A tyrosine on a target helix, with two arginines close by, lay at the heart of this site on a bacterial HEPN domain-containing protein. The binder was a 75-residue minibinder. All structures here were predicted, and every verdict on binding was computed from them rather than measured.

Target sequence: MKQQLDAETRAAMVDYRLERAHSTLGEADLLYGGGYFNAAVNRLYYACYYAATALLLSHHIEAATHNGVKTQLSMHFVRNGRLSLEHSTTFGLLFDKRHSSDYSDFAYCDAPLVNMLRPRAEAFIVAVEALIKGND

Starting binder: RRISRDELIERFRRYFISYSGLSPEEVERVLARGLRVVDAGTEEAERRLERKYEPSYRYDEAYDLFMALLRLMRR

Structure prediction before any mutation:
Amino acid sequence: MKQQLDAETRAAMVDYRLERAHSTLGEADLLYGGGYFNAAVNRLYYACYYAATALLLSHHIEAATHNGVKTQLSMHFVRNGRLSLEHSTTFGLLFDKRHSSDYSDFAYCDAPLVNMLRPRAEAFIVAVEALIKGND
Amino acid sequence: RRISRDELIERFRRYFISYSGLSPEEVERVLARGLRVVDAGTEEAERRLERKYEPSYRYDEAYDLFMALLRLMRR
Repeated sequence: MKQQLDAETRAAMVDYRLERAHSTLGEADLLYGGGYFNAAVNRLYYACYYAATALLLSHHIEAATHNGVKTQLSMHFVRNGRLSLEHSTTFGLLFDKRHSSDYSDFAYCDAPLVNMLRPRAEAFIVAVEALIKGND
Repeated sequence: RRISRDELIERFRRYFISYSGLSPEEVERVLARGLRVVDAGTEEAERRLERKYEPSYRYDEAYDLFMALLRLMRR
């Protein structure tokens, strides 16, 4: 059995991953400004991913893979309405685009796509932060 | 309140032994790299530990743990 992080270290990791989520949004903005739309969408996914992993960590939920994170998020937060269907859809869209962009031949992202996803990624992160803070 | 440098090292080693996936050599390599950056004492050096790789890479969790412990040392 794996030993659990102590409460102090767990809280510090949660905070650090949320900080990474926001800095990763900033990376997406920089890439968008440079015309690198596939990369910008990739950064939007990872911003939401870091926030999602912070949420799971704050609730003592383990996930070892990207698919595991998606599954655990659904089971523990989406099915019971704690995370809205809109936010679930946002994560799913970004999850699918991350998969395609990692195999570049199937990913074609443009400025309109980034413009649609960017505010939704931020809203997802804000919603996740509220769930983490409500767990105090 | 603050953890010491020695306590940071102890917690880092303890938690990575528990989370497996890195050899003891790999754990010590990450720790040594992090401590050299901490001992340099600049914000830019600490930002160099900021992860740029996908979370599926096992080193990424090691660096995240190190940065979390550094925050506890410096708060």

That tyrosine, target Y16, lay against binder D64, M67 and R71 on helix 4. Binder helix 1 met the target's N-terminal stretch, and helix 3 reached target R20 and Y46. Each step mutated the parent, meaning the best binder so far.

Step 1 made Y19L+K52W+R75Y. Binder Y19 and K52 had grazed target K2 and R20 respectively, while the terminal R75 formed a salt bridge with target E8. The variant ranked lower. L19 brushed target K2 and L5, and neither new aromatic found a steady partner, so the lost salt bridge may have mattered.

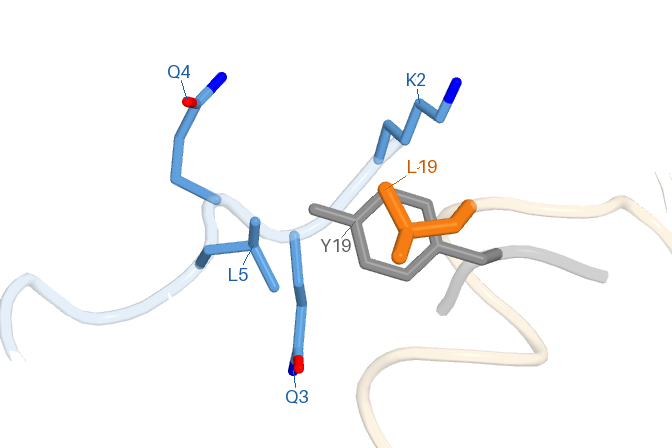
Y19L near target K2, Q3, Q4 and L5, with the old side chain gray, the new one orange and target residues blue. Each close-up shows one of several predicted models, with close polar atoms joined by dashes; the text follows the consensus of the predictions, so the two can differ.

In step 2, E54D+A68I+L69N changed a glutamate hydrogen-bonded to target Y46, an alanine against target A12 and M13, and a leucine near target T9. This was a far poorer predicted binder, with no reliable placement. Isoleucine may have been too bulky for the alanine's space.

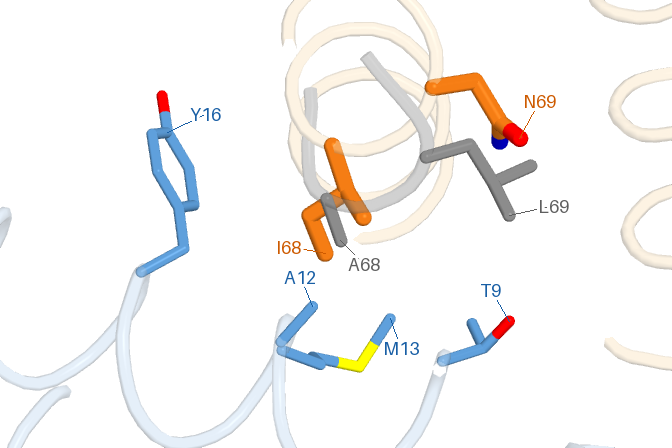
A68I and L69N beside target T9, A12, M13 and Y16.

Step 3, R11Q+D64S+L69E, replaced the same leucine and two charged residues: R11 had paired with target D6 and E8, and D64 with target R17 and R20. Binding became much less likely, by the model. The pose was uncertain, plausibly because salt bridges were removed from two helices at once.

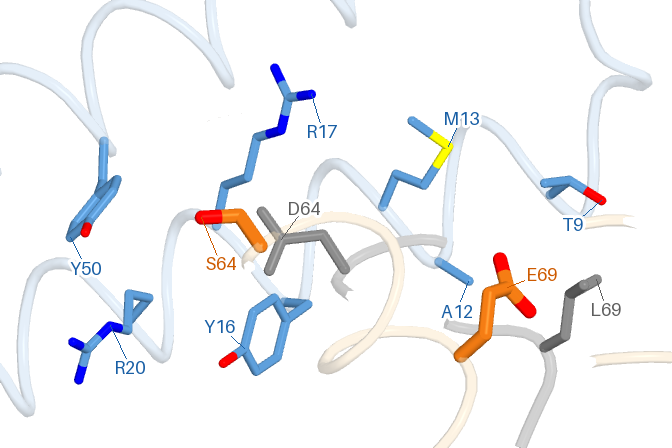
D64S and L69E with target T9, Y16, R17 and R20.

Y15R+L65M+R71K followed in step 4. Binder Y15 had rested on target L5 and T9, L65 on target M13, and R71 on target Y16 while pairing with target E19. The set was predicted to be deleterious. Without a trustworthy pose, the cause stayed unclear.

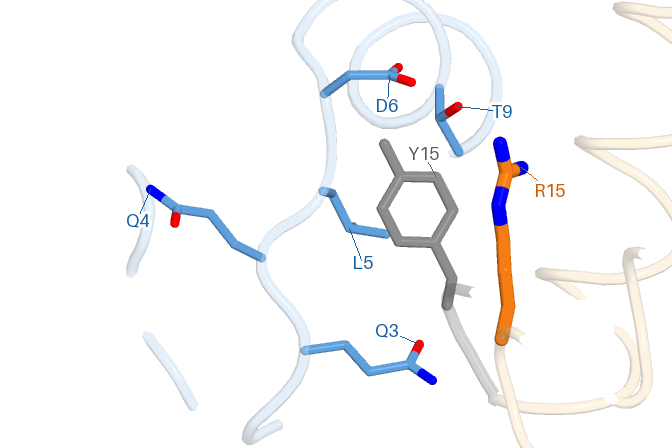
Y15R among target Q3, Q4, L5, D6 and T9.

Step 5 tried R11S+Y19E+S56T. Only R11 had been firmly engaged, with target D6, E8 and T9. The variant ranked far lower and could not be placed with confidence. As in step 3, losing the arginine beside this acidic patch was a likely contributor.

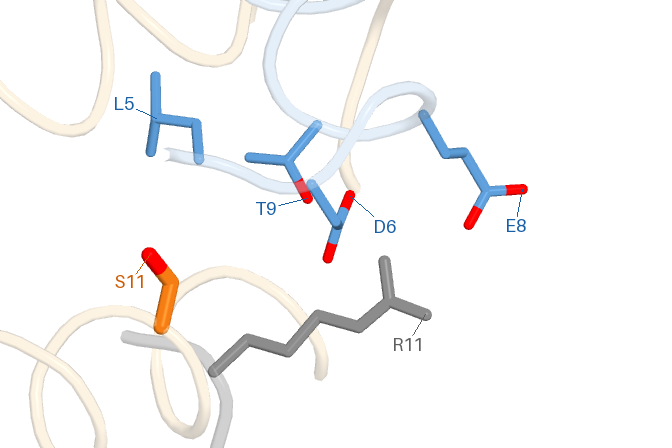
R11S laid onto the parent's pose, near target D6, E8 and T9.

Step 6 introduced F16G+Y57P+E61R. Binder F16 and Y57 had lacked steady target contacts, and E61 only skimmed target R17. The result was a far better predicted binder and became the parent. R61 formed a salt bridge with target E62 and a hydrogen bond to the backbone of target A63, P57 grazed target A64 and H66, and binder Y19 settled on target M13. Reaching the target loop probably helped, though no mutation was tested alone.

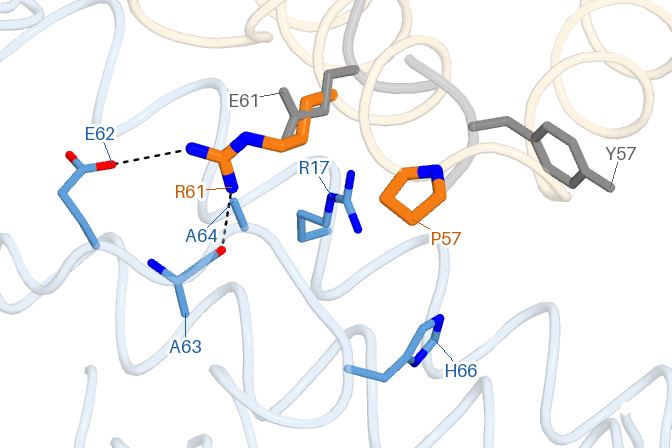
E61R and Y57P with target R17, E62, A63, A64 and H66.

In step 7, M67V+L69F+L72V altered helix 4, where M67 had covered target Y16, L69 neared target T9, and L72 lay on target E8 and A12. It ranked far below the parent. The binder shifted, V67 merely brushed target L30, and F69 and V72 held no steady contact. The valines were perhaps too short to preserve the packing.

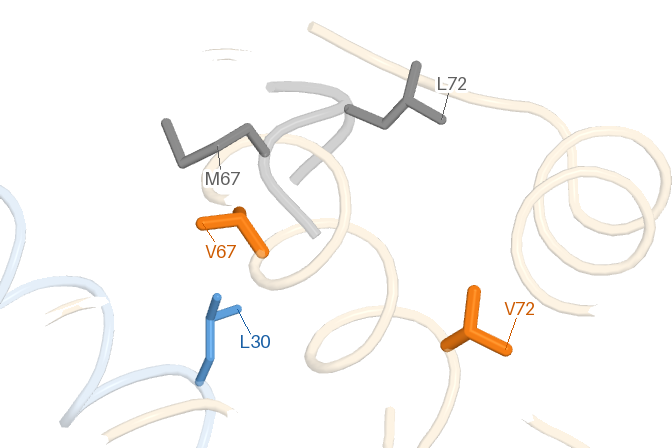
L72V and M67V with target L30, the old binder laid onto the new pose.

Step 8, R61S+L65V+R71H, exchanged the binder's partners for target E62, M13 and E19 respectively. The prediction was strongly deleterious. V65 still touched target M13 and H71 lay on target Y16, but the arginines' salt bridges were gone, suggesting that packing alone was insufficient.

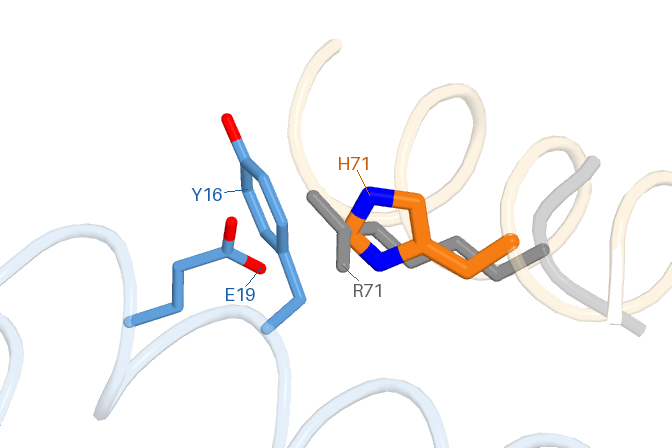
R71H beside target Y16 and E19.

Step 9 was the single mutation D60A, at a helix 4 aspartate paired with target R17 and R20. It ranked higher and was carried forward. A60 made no steady target contact, so the contacts did not explain the gain.

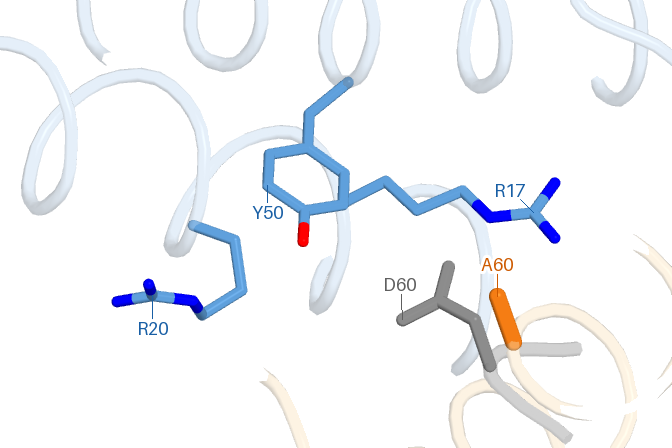
D60A near target R17, R20 and Y50.

Step 10 made R11N+R47L+R61Y. These arginines had engaged, in order, target D6 and E8, target Y16 and R20, and the loop around target E62. By the model, the variant was far less likely to bind. N11 and L47 lost contact and Y61 turned to target M13, apparently a poor trade for charge pairing.

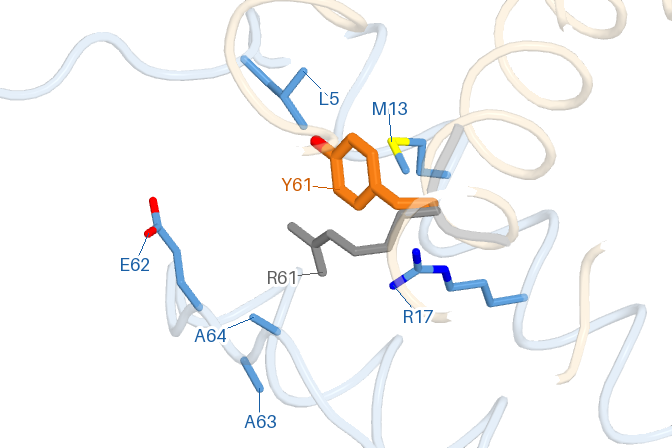
R61Y with target M13, R17, E62, A63 and A64.

In step 11, S18T+R47Q+D64M changed residues that had hydrogen-bonded to target Q3 and Y16 and paired with target R17, respectively. The rank was essentially unchanged, and the parent was kept. Q47 hydrogen-bonded to target R20, while M64 spread over target Y16, R17 and Y50, packing that may have offset the lost salt bridge.

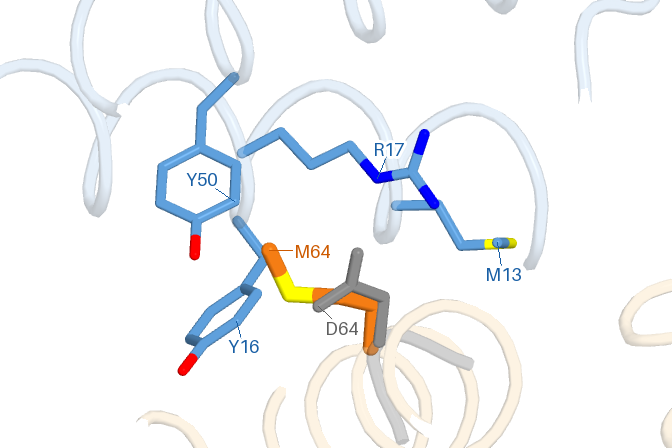
D64M against target M13, Y16, R17 and Y50.

Step 12 tested E54M alone. This helix 3 glutamate had paired with target R43, leaned on target Y46 and hydrogen-bonded to target Y50. The mutant was a much poorer predicted binder. Methionine only packed against target Y50, implying that the carboxylate's polar bonds were what counted here.

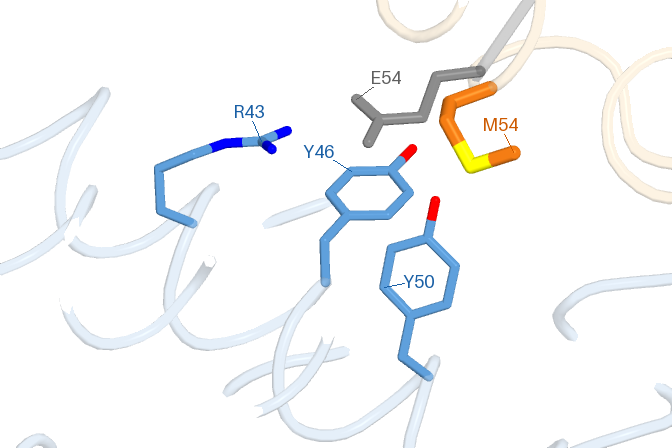
E54M beside target R43, Y46 and Y50.

Step 13 combined S18H+R61G+M67Y, at positions facing target Q3, the E62 loop and Y16. It ranked far lower. H18 and Y67 kept their predecessors' neighbors, but G61 only grazed target M13 and R17. Glycine gave up the loop contacts and may also have loosened helix 4.

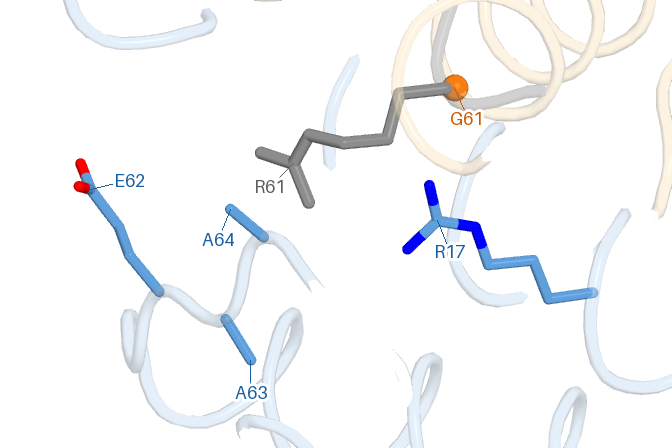
R61G with target R17, E62, A63 and A64.

In step 14, S18H+R51D+L69N replaced the serine bonded to target Q3, an arginine against the like-charged target R43, and the leucine near target T9. The combination was predicted to be highly deleterious. D51 gained a salt bridge with target R20, but helix 1 lost hydrogen bonds to target Q3, D6 and R17, which possibly outweighed it.

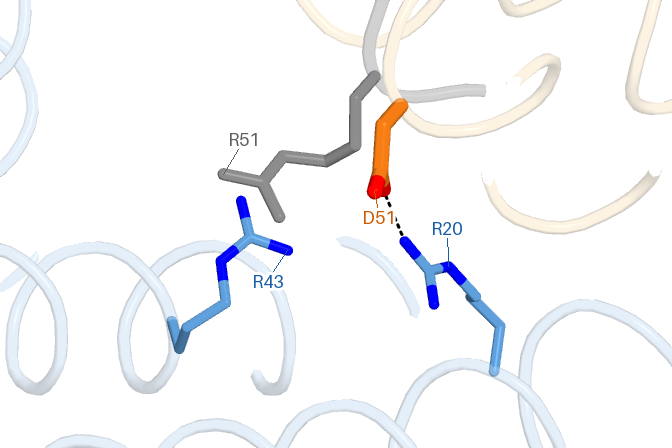
R51D near target R20 and R43.

Step 15 made Y19F+L49F+R61Q. Binder Y19 had touched target L5 and M13 and hydrogen-bonded to target R17, L49 had no steady partner, and R61 held the target E62 loop. Modelled binding became far less likely. F19 kept its packing and reached target L57, while Q61 bonded to target R17. Losing the loop contacts or the tyrosine hydroxyl could have been responsible.

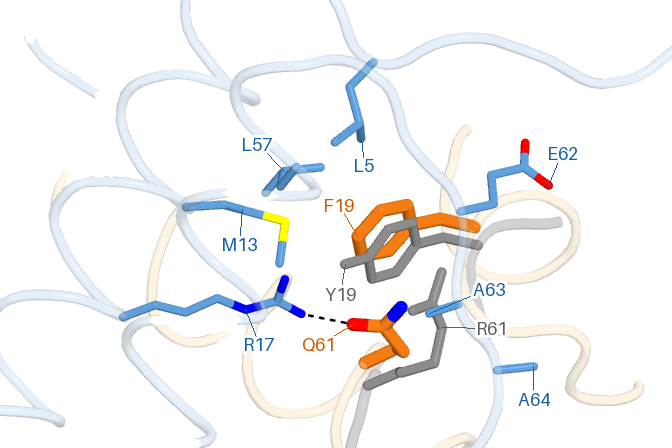
Y19F and R61Q among target L5, M13, R17, L57 and E62.

Step 16, E54F+R61L+D64L, put hydrophobic side chains where the binder had paired with target R43, E62 and R17. The variant fell far below the parent in rank. No dependable pose emerged, consistent with a need for charge complementarity.

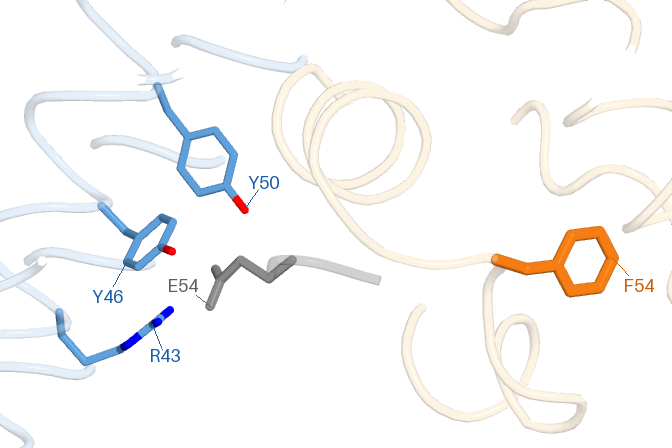
E54F laid onto the parent's pose, beside target R43, Y46 and Y50.

Step 17 applied P57Y+A60D+Y63V to helix 4. P57 had lightly touched target A64, T65 and H66, and the other two lacked steady contacts. This better predicted binder became the parent. Y57 nestled against target Y49, V69 and A63 through H66, D60 bonded to target R20 and Y50, and V63 grazed target R20. Since removing D60 had helped earlier, the tyrosine's packing was a likelier explanation, though it was not isolated.

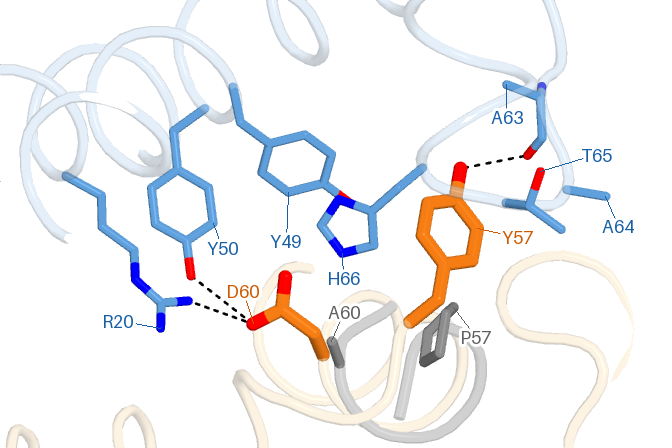
P57Y and A60D with target R20, Y49, Y50 and A63 through H66.

Step 18 tried P55F at a binder loop proline that skimmed target Y46. It was predicted to be roughly neutral and was not kept. Phenylalanine made the same faint contact, so its ring seemed to add little.

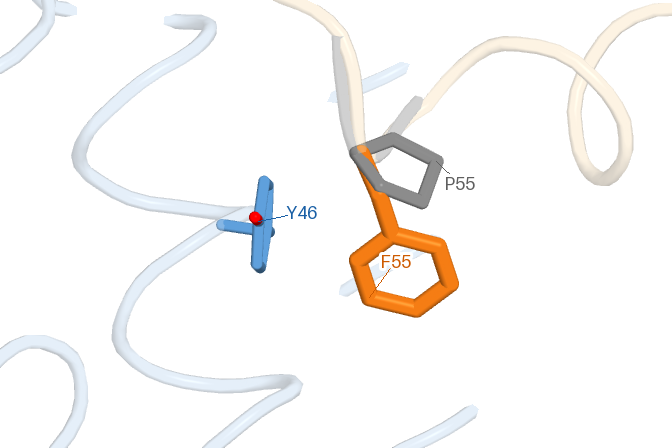
P55F beside target Y46.

The best design was that of step 17, which ranked far above the start and differed from it by F16G+E61R+Y63V. Binder positions 57 and 60 had returned to their starting residues.

Final binder: RRISRDELIERFRRYGISYSGLSPEEVERVLARGLRVVDAGTEEAERRLERKYEPSYRYDRAVDLFMALLRLMRR

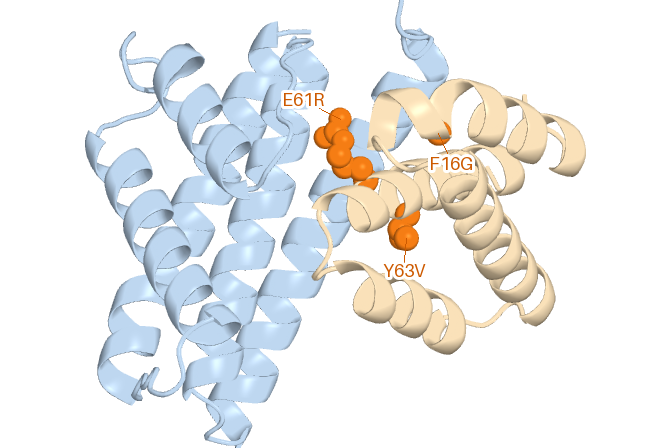
The final complex, with the target pale blue, the binder pale orange and side chains that differ from the start as orange spheres.

Overall, the predictions favored a packed helix 4 surrounded by complementary charges. Binder L65, M67, A68 and L72 covered target A12, M13 and Y16, with tyrosines at binder positions 15, 19 and 57 extending the packing on either side. The clearest single preference was for glutamate at binder 54, facing target R43 and Y50. Evidence from combined mutations also favored binder arginines at 11 for target D6 and E8, at 61 for target E62, and at 71 for target E19.

Acidic residues facing target R17 and R20 seemed more negotiable: binder position 60 did well as alanine or aspartate in different settings, and 64 accepted methionine in one combination. The predictions argued against removing the charges at binder 11, 54 and 61, and against sets that shortened M67 and L72 or enlarged A68.